Substitutions in a nanobody against a Sporocytophaga lipocalin-like protein

The surface this nanobody covered on its target, a lipocalin-like domain-containing protein from Sporocytophaga, was a set of largely hydrophobic strands bordered by loops and a short stretch of helix. All the structures and binding effects described here came from computation, and none was measured.

Target sequence: MKLKLTLLALSGLLVFAGCKKDKDDDATPSNPPQNTNTKELLVGKNWKLTGAKAFLGDSIDVYNNPLYATYVDCYKDDIITYSEQGTYALNDGDKTCSPALQTSGTWELSADQKTLFMDKGTESERTFNITSITSTTLIANTAFDTDFGPVQAKGTFTAQ

Starting nanobody: DVQLVESGGGLVQAGGSLGLSCAASGTISAIISTGWYRQAPGKQREMVATSMSGIINRYADSAKGRFTISRDNAKNTVYLQMNSLKPEDTAVYYCNYIVPAGPFKTIKYWGQGTQVTVSS

Folding the sequences together gives this model.
């Protein structure tokens, strides 16, 4: 179920906008542990891939499953940093992938800070829909091209 | 840099068989997926067969039961065995590889194409 229908059915009319009300809405700005400033959490940290799933009908653990882990093996020790000025750097140390990785580019967030665009406007453009970001953990959904069409994926990055 | 080279094309009579191969020059750490595509004159390129991880294969309806995609990971080579060929299989056949190029980033490589001509 369901979907959007229930949400609509419950909204009364008038006072919603102004009052949100009241005590209840107002009374507990219960602080979910989430931070609403994604840029502040993202910038200046060393982010490392620590989990990866692909969705091909079922969820496939690409990070740990030996049938698929070779897809990410050469990235597992790589560090991504995001600058305040809208650039990123990928540091792969001495470990190399073939073909060689793109080690720098641009990043920006959507206005609501829920979407991370990397290399926007280029052939390398990638879009990440952020589902969670904390001081230590970034979880985002994305897609990558395959001969089966785009495959949905989830990445987990951990600040080092 | 990586270049893909198809081979095995040529002229064959209807009902015959032909094996195509697609080899990568250069080093590739991993292959996410591969595919064979074809383009007949005046037509759009269409998928013929695709493979992910060498485990999950898909075929166009026109190819099912007649064509088999396979690969040799040690040689970074992908094959298309085509049996029971028909004149409508006449086309330039292209292979591609999709390889990892960063976290959730891919690069797609295409071969130059190889002509398959099926005569009646």

In the starting model, the binder's CDR3 set F104 among the target's strands, CDR1 lay against target Y71 and S98, and CDR2 covered target F148. Several binder residues hydrogen-bonded to target D147. Each mutant was built on, and compared with, the best design up to that point, which I'll call the working design.

Predicted binding improved with K105L in CDR3. The lysine had hydrogen-bonded to target Q102 and S124 while lying against R126. Leucine gave up those bonds but touched all three residues, and removing a positive charge beside an arginine may have helped. The loop's other contacts changed too: binder A101 and G102 lost their hydrogen bonds to target Y75, and A101 gained a backbone bond with target Q102. K105L went into the working design.

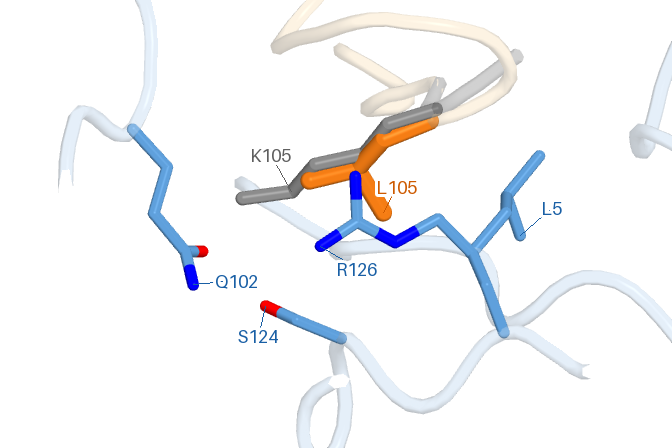
Binder K105L with target L5, Q102, S124 and R126, showing the old side chain in gray, the new one in orange and target residues in blue. In every panel, a dashed line is a polar contact in that particular model; the text counts only contacts that most of the models share.

The next mutant combined T27V in CDR1 with I55L in CDR2, and modelled binding held steady. Valine still rested on target S98, though the backbone hydrogen bond there disappeared, while leucine kept target L67 and added Y68. These small changes may have cancelled out or mattered little. Neither substitution was kept.

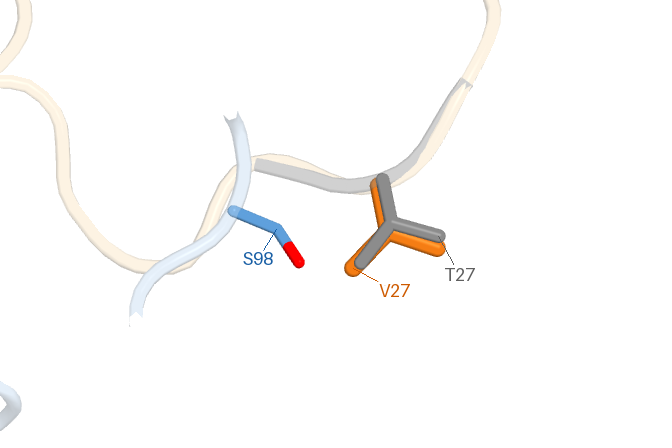
Binder T27V beside target S98.

S29T in CDR1 and T106K in CDR3 sent predicted binding far down. Binder S29 had hydrogen-bonded to the backbone of target S98, and binder T106 had touched target F144 and bonded to the backbone of D145. The mutant could not be placed reliably on the target, so there were no new contacts to explain the loss, and it was dropped.

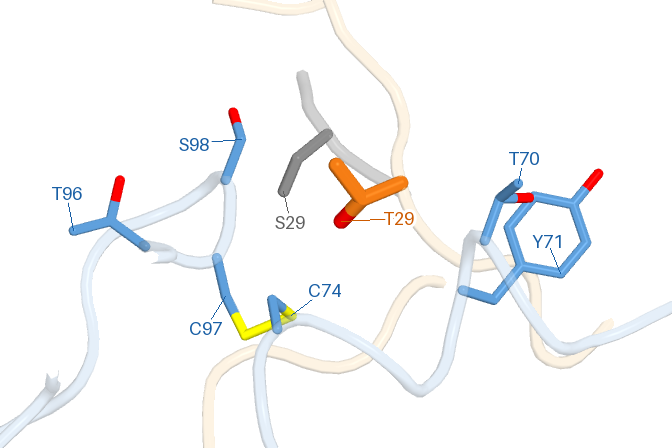
Binder S29T with target T70, Y71, C74 and T96 to S98.

For the CDR1 pair S29N and G35Q, binding was expected to be much weaker than the working design's. Asparagine kept the bonds to target S98 and added one to T96. Glutamine, replacing a glycine that had only grazed target D147, found no lasting partner on the target. The nanobody shifted, and its S33 lost hold of D147. Added bulk at position 35 may have caused that, but it was never tested alone. The pair was discarded.

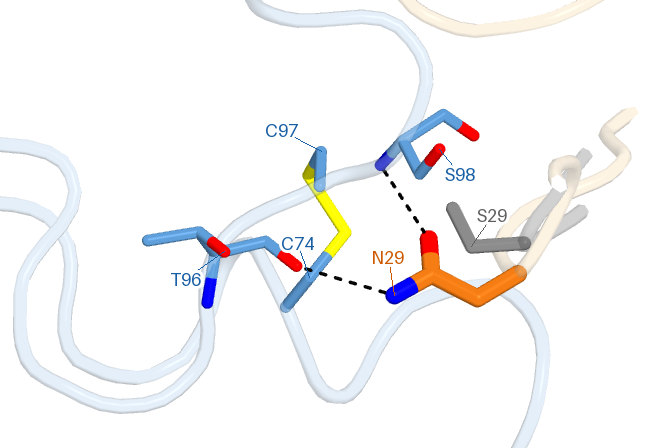
Binder S29N with target C74, T96, C97 and S98.

Computed binding held with S33T in CDR1 and P103T in CDR3. Binder T33 preserved the hydrogen bonds to target D147, as another small hydroxyl residue might. Binder T103 kept the backbone bond to target R126 but exchanged proline's contacts with Y75, I80 and L90 for one with F157. The working design stayed as it was.

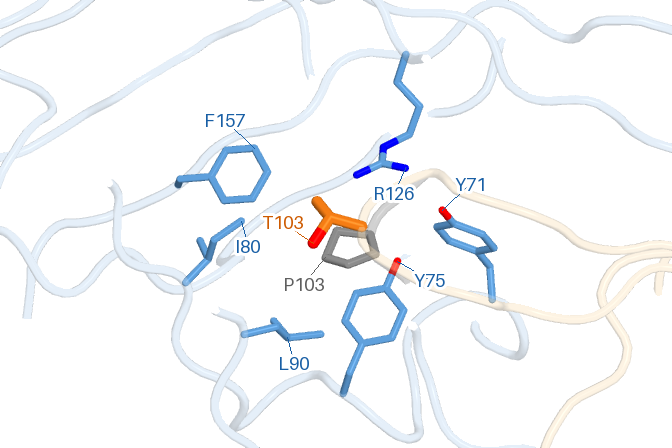
Binder P103T among target Y71, Y75, I80, L90, R126 and F157.

With G102I and P103E, neighbours in CDR3, predicted binding deteriorated sharply. The glycine had only brushed target Y75 and L101, while the proline had nestled against Y75, I80 and L90. No trustworthy arrangement of the complex emerged. Losing glycine's backbone freedom or bringing a charge to a greasy patch could each have been responsible, and neither change was retained.

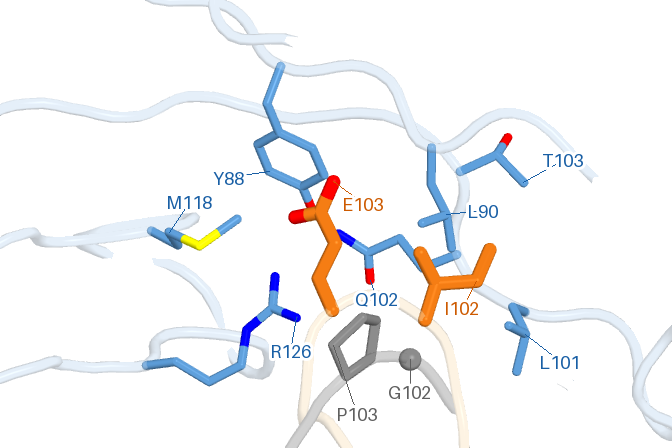
Binder G102I and P103E laid onto the earlier design's pose, near target Y88, L90, L101, Q102 and R126.

I56M in CDR2 and P103R in CDR3 brought modelled binding down. Methionine touched target L56 and F148 just as isoleucine had. Arginine, however, made only glancing contacts around the proline's old site and lost the backbone bond to target R126, while binder A101 lost its bond to target Q102. That made P103R the likelier cause, and the mutant was set aside.

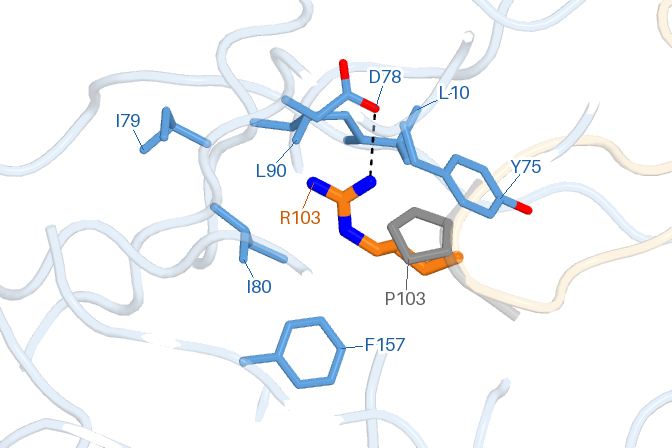
Binder P103R near target Y75, D78, I79, I80, L90 and F157.

For I32V in CDR1 with S53F in CDR2, the prediction was stronger binding. The serine had touched target Y68 and hydrogen-bonded to Y71. Phenylalanine spread across target A54, L56, V62, Y68 and Y71, and the valine traded Y71 for F144. Binder G54 and framework R71 also gained hydrogen bonds to target Y71. Covering a hydrophobic patch with a ring plausibly helped, though the smaller valine may have contributed too. Both joined the working design.

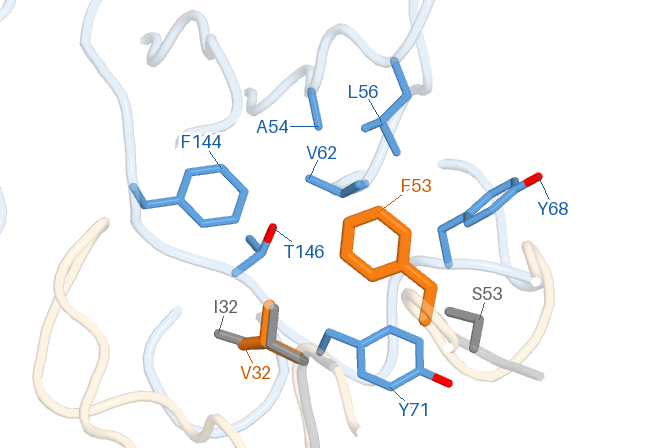
Binder S53F and I32V with target A54, L56, V62, Y68, Y71 and F144.

Predicted binding worsened greatly with S33H in CDR1 and G102M in CDR3. Histidine still touched target D147 but made none of serine's hydrogen bonds, and binder T34 lost its backbone bond to the same aspartate. Methionine reached target Y88, Q102 and R126, well beyond glycine's light contacts. The weakened hold on D147, strain in CDR3, or both may have outweighed that gain. The pair was not kept.

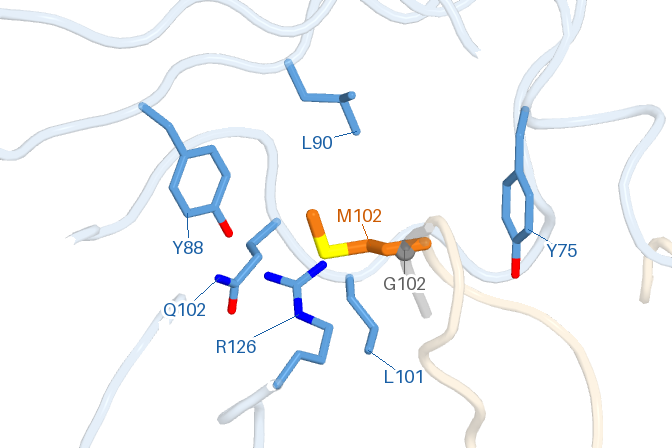
Binder G102M among target Y75, Y88, L90, L101, Q102 and R126.

F53V in CDR2 came with F104W in CDR3, and computed binding deteriorated badly. Valine kept a backbone bond to target Y71 but none of the ring's hydrophobic contacts. Tryptophan held on to target F128, T142, A153 and G155 and added F144, but lost L49, A52 and F157, suggesting that the larger ring sat differently in the pocket. With two aromatic sites changed at once, the blame could not be divided. Both phenylalanines stayed.

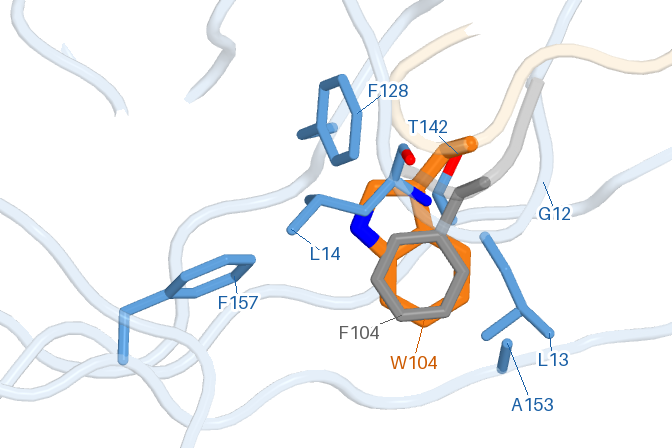
Binder F104W with target residues including F128, T142, A153 and F157.

S33E in CDR1 and G102D in CDR3 left predicted binding far below the working design's. Glutamate kept a bond to the backbone of target D147 but put one negative charge beside another, and binder T34 and T50 lost their contacts with that residue. Aspartate formed a salt bridge to target R126, which glycine could not offer. Repulsion at D147 was a reasonable suspect, although the glycine had again been lost as well. This mutant was dropped.

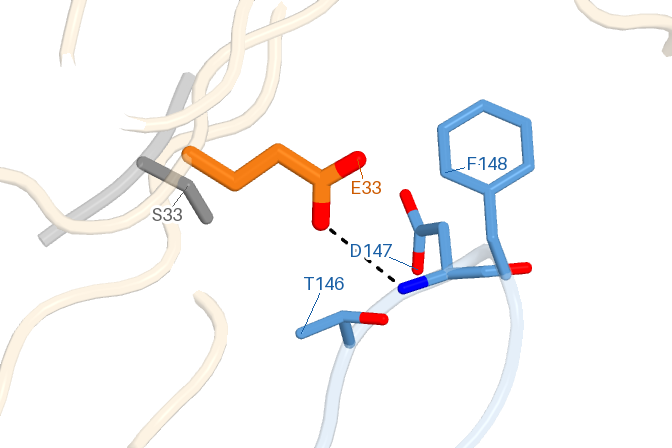
Binder S33E beside target T146, D147 and F148.

The mutant with T34S in CDR1 and M52L in CDR2 was expected to bind more strongly. Serine kept the backbone bond to target D147, and leucine met the same target L56, T146 and F148 as methionine. Binder S33 gained contact with target T146, while binder G54 and R71 lost their bonds to target Y71. The contacts did not really explain the improvement, though leucine's lower flexibility might have played a part. Both substitutions were carried forward.

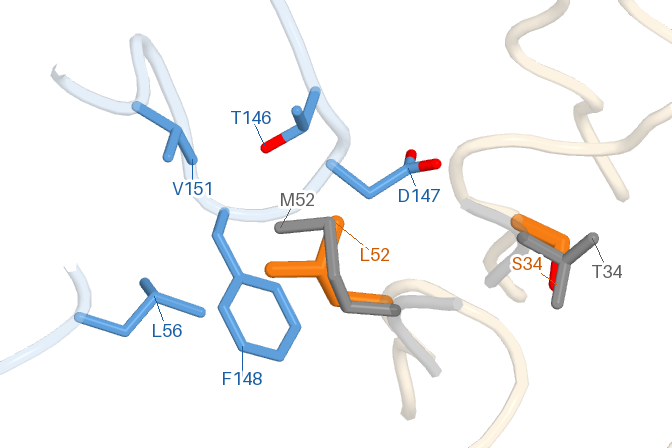
Binder M52L and T34S with target L56, T146, D147, F148 and V151.

Modelled binding worsened markedly with R58I in CDR2 and I98L in CDR3. Binder position 58 still leaned on target F148, but the leucine touched only T146, where isoleucine had also reached D147. Binder S33 lost its hydrogen bonds to that aspartate, and a new salt bridge to it from binder K108 apparently did not compensate. The working design was unchanged.

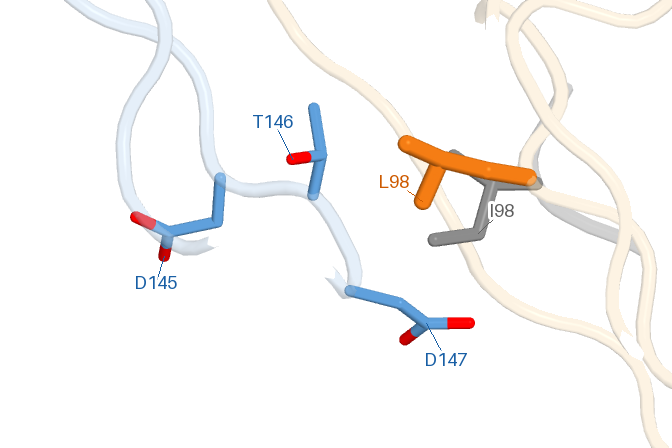
Binder I98L beside target D145, T146 and D147.

With F53P in CDR2 and L105Y in CDR3, predicted binding deteriorated steeply. Proline made no stable contact where phenylalanine had covered target A54, V62, Y68 and F144, and it may also have distorted the loop. Tyrosine stayed against target S124 and R126 but swapped Q102 for L5. The vacated hydrophobic patch seemed the simpler explanation, without clearing the tyrosine. Neither was adopted.

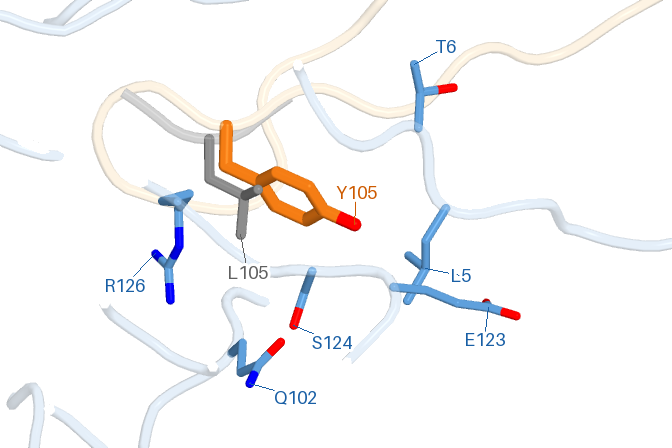
Binder L105Y with target L5, T6, Q102, E123, S124 and R126.

R58H in CDR2 and I98M in CDR3 lowered computed binding. Histidine kept arginine's contact with target F148, and methionine kept target T146 and D147 while adding D145. Nothing in those contacts accounted for the decline, and the pair was left out.

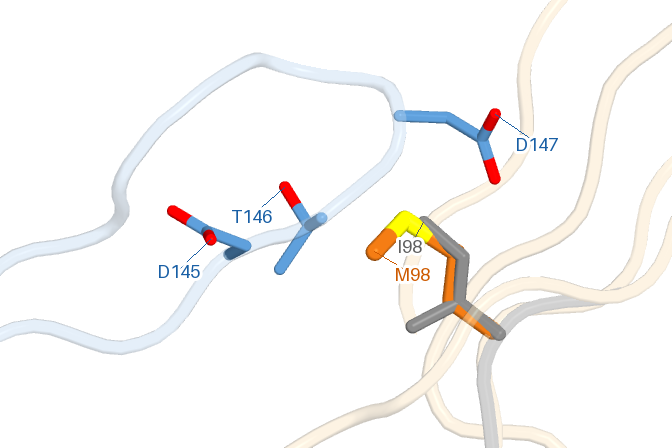
Binder I98M beside target D145, T146 and D147.

The best design overall carried I32V, T34S, M52L, S53F and K105L. It was predicted to bind far better than the starting nanobody, with a confidently modelled interface.

Final nanobody: DVQLVESGGGLVQAGGSLGLSCAASGTISAIVSSGWYRQAPGKQREMVATSLFGIINRYADSAKGRFTISRDNAKNTVYLQMNSLKPEDTAVYYCNYIVPAGPFLTIKYWGQGTQVTVSS

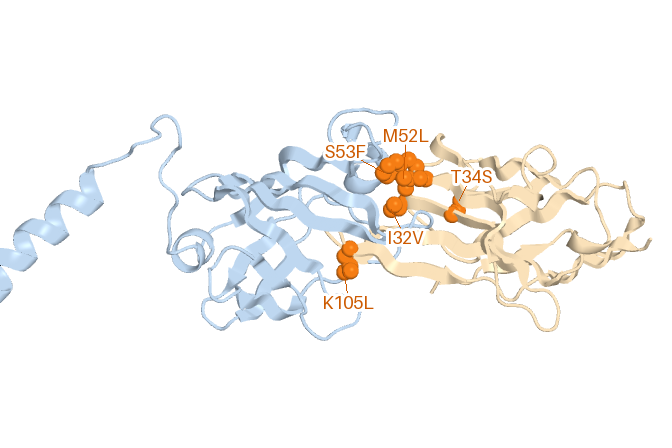
The whole final complex, with the target in pale blue, the binder in pale orange and side chains that differ from the start as orange spheres.

Taken together, the predictions favored a binder with hydrophobic anchors and an intact hydrogen-bond network around target D147. Binder F104 occupied the pocket lined by target F128 and F157, and binder F53 covered the patch around target V62 and Y68, with valine at binder position 32. Leucine suited binder position 52, against target L56 and F148, and did better than lysine at 105, beside target R126. The D147 network used a small hydroxyl side chain at binder position 33, the backbone of 34, and Y37 and N96, with I98 alongside.

The predictions also favored keeping binder S29, G35, R58, G102 and T106, and proline or threonine at 103. They argued against bulk or negative charge at 33, either charge at 103, losing the ring at 53, enlarging it at 104, and replacing I98. All of those cautions came from paired substitutions, so each remains an inference about the individual position.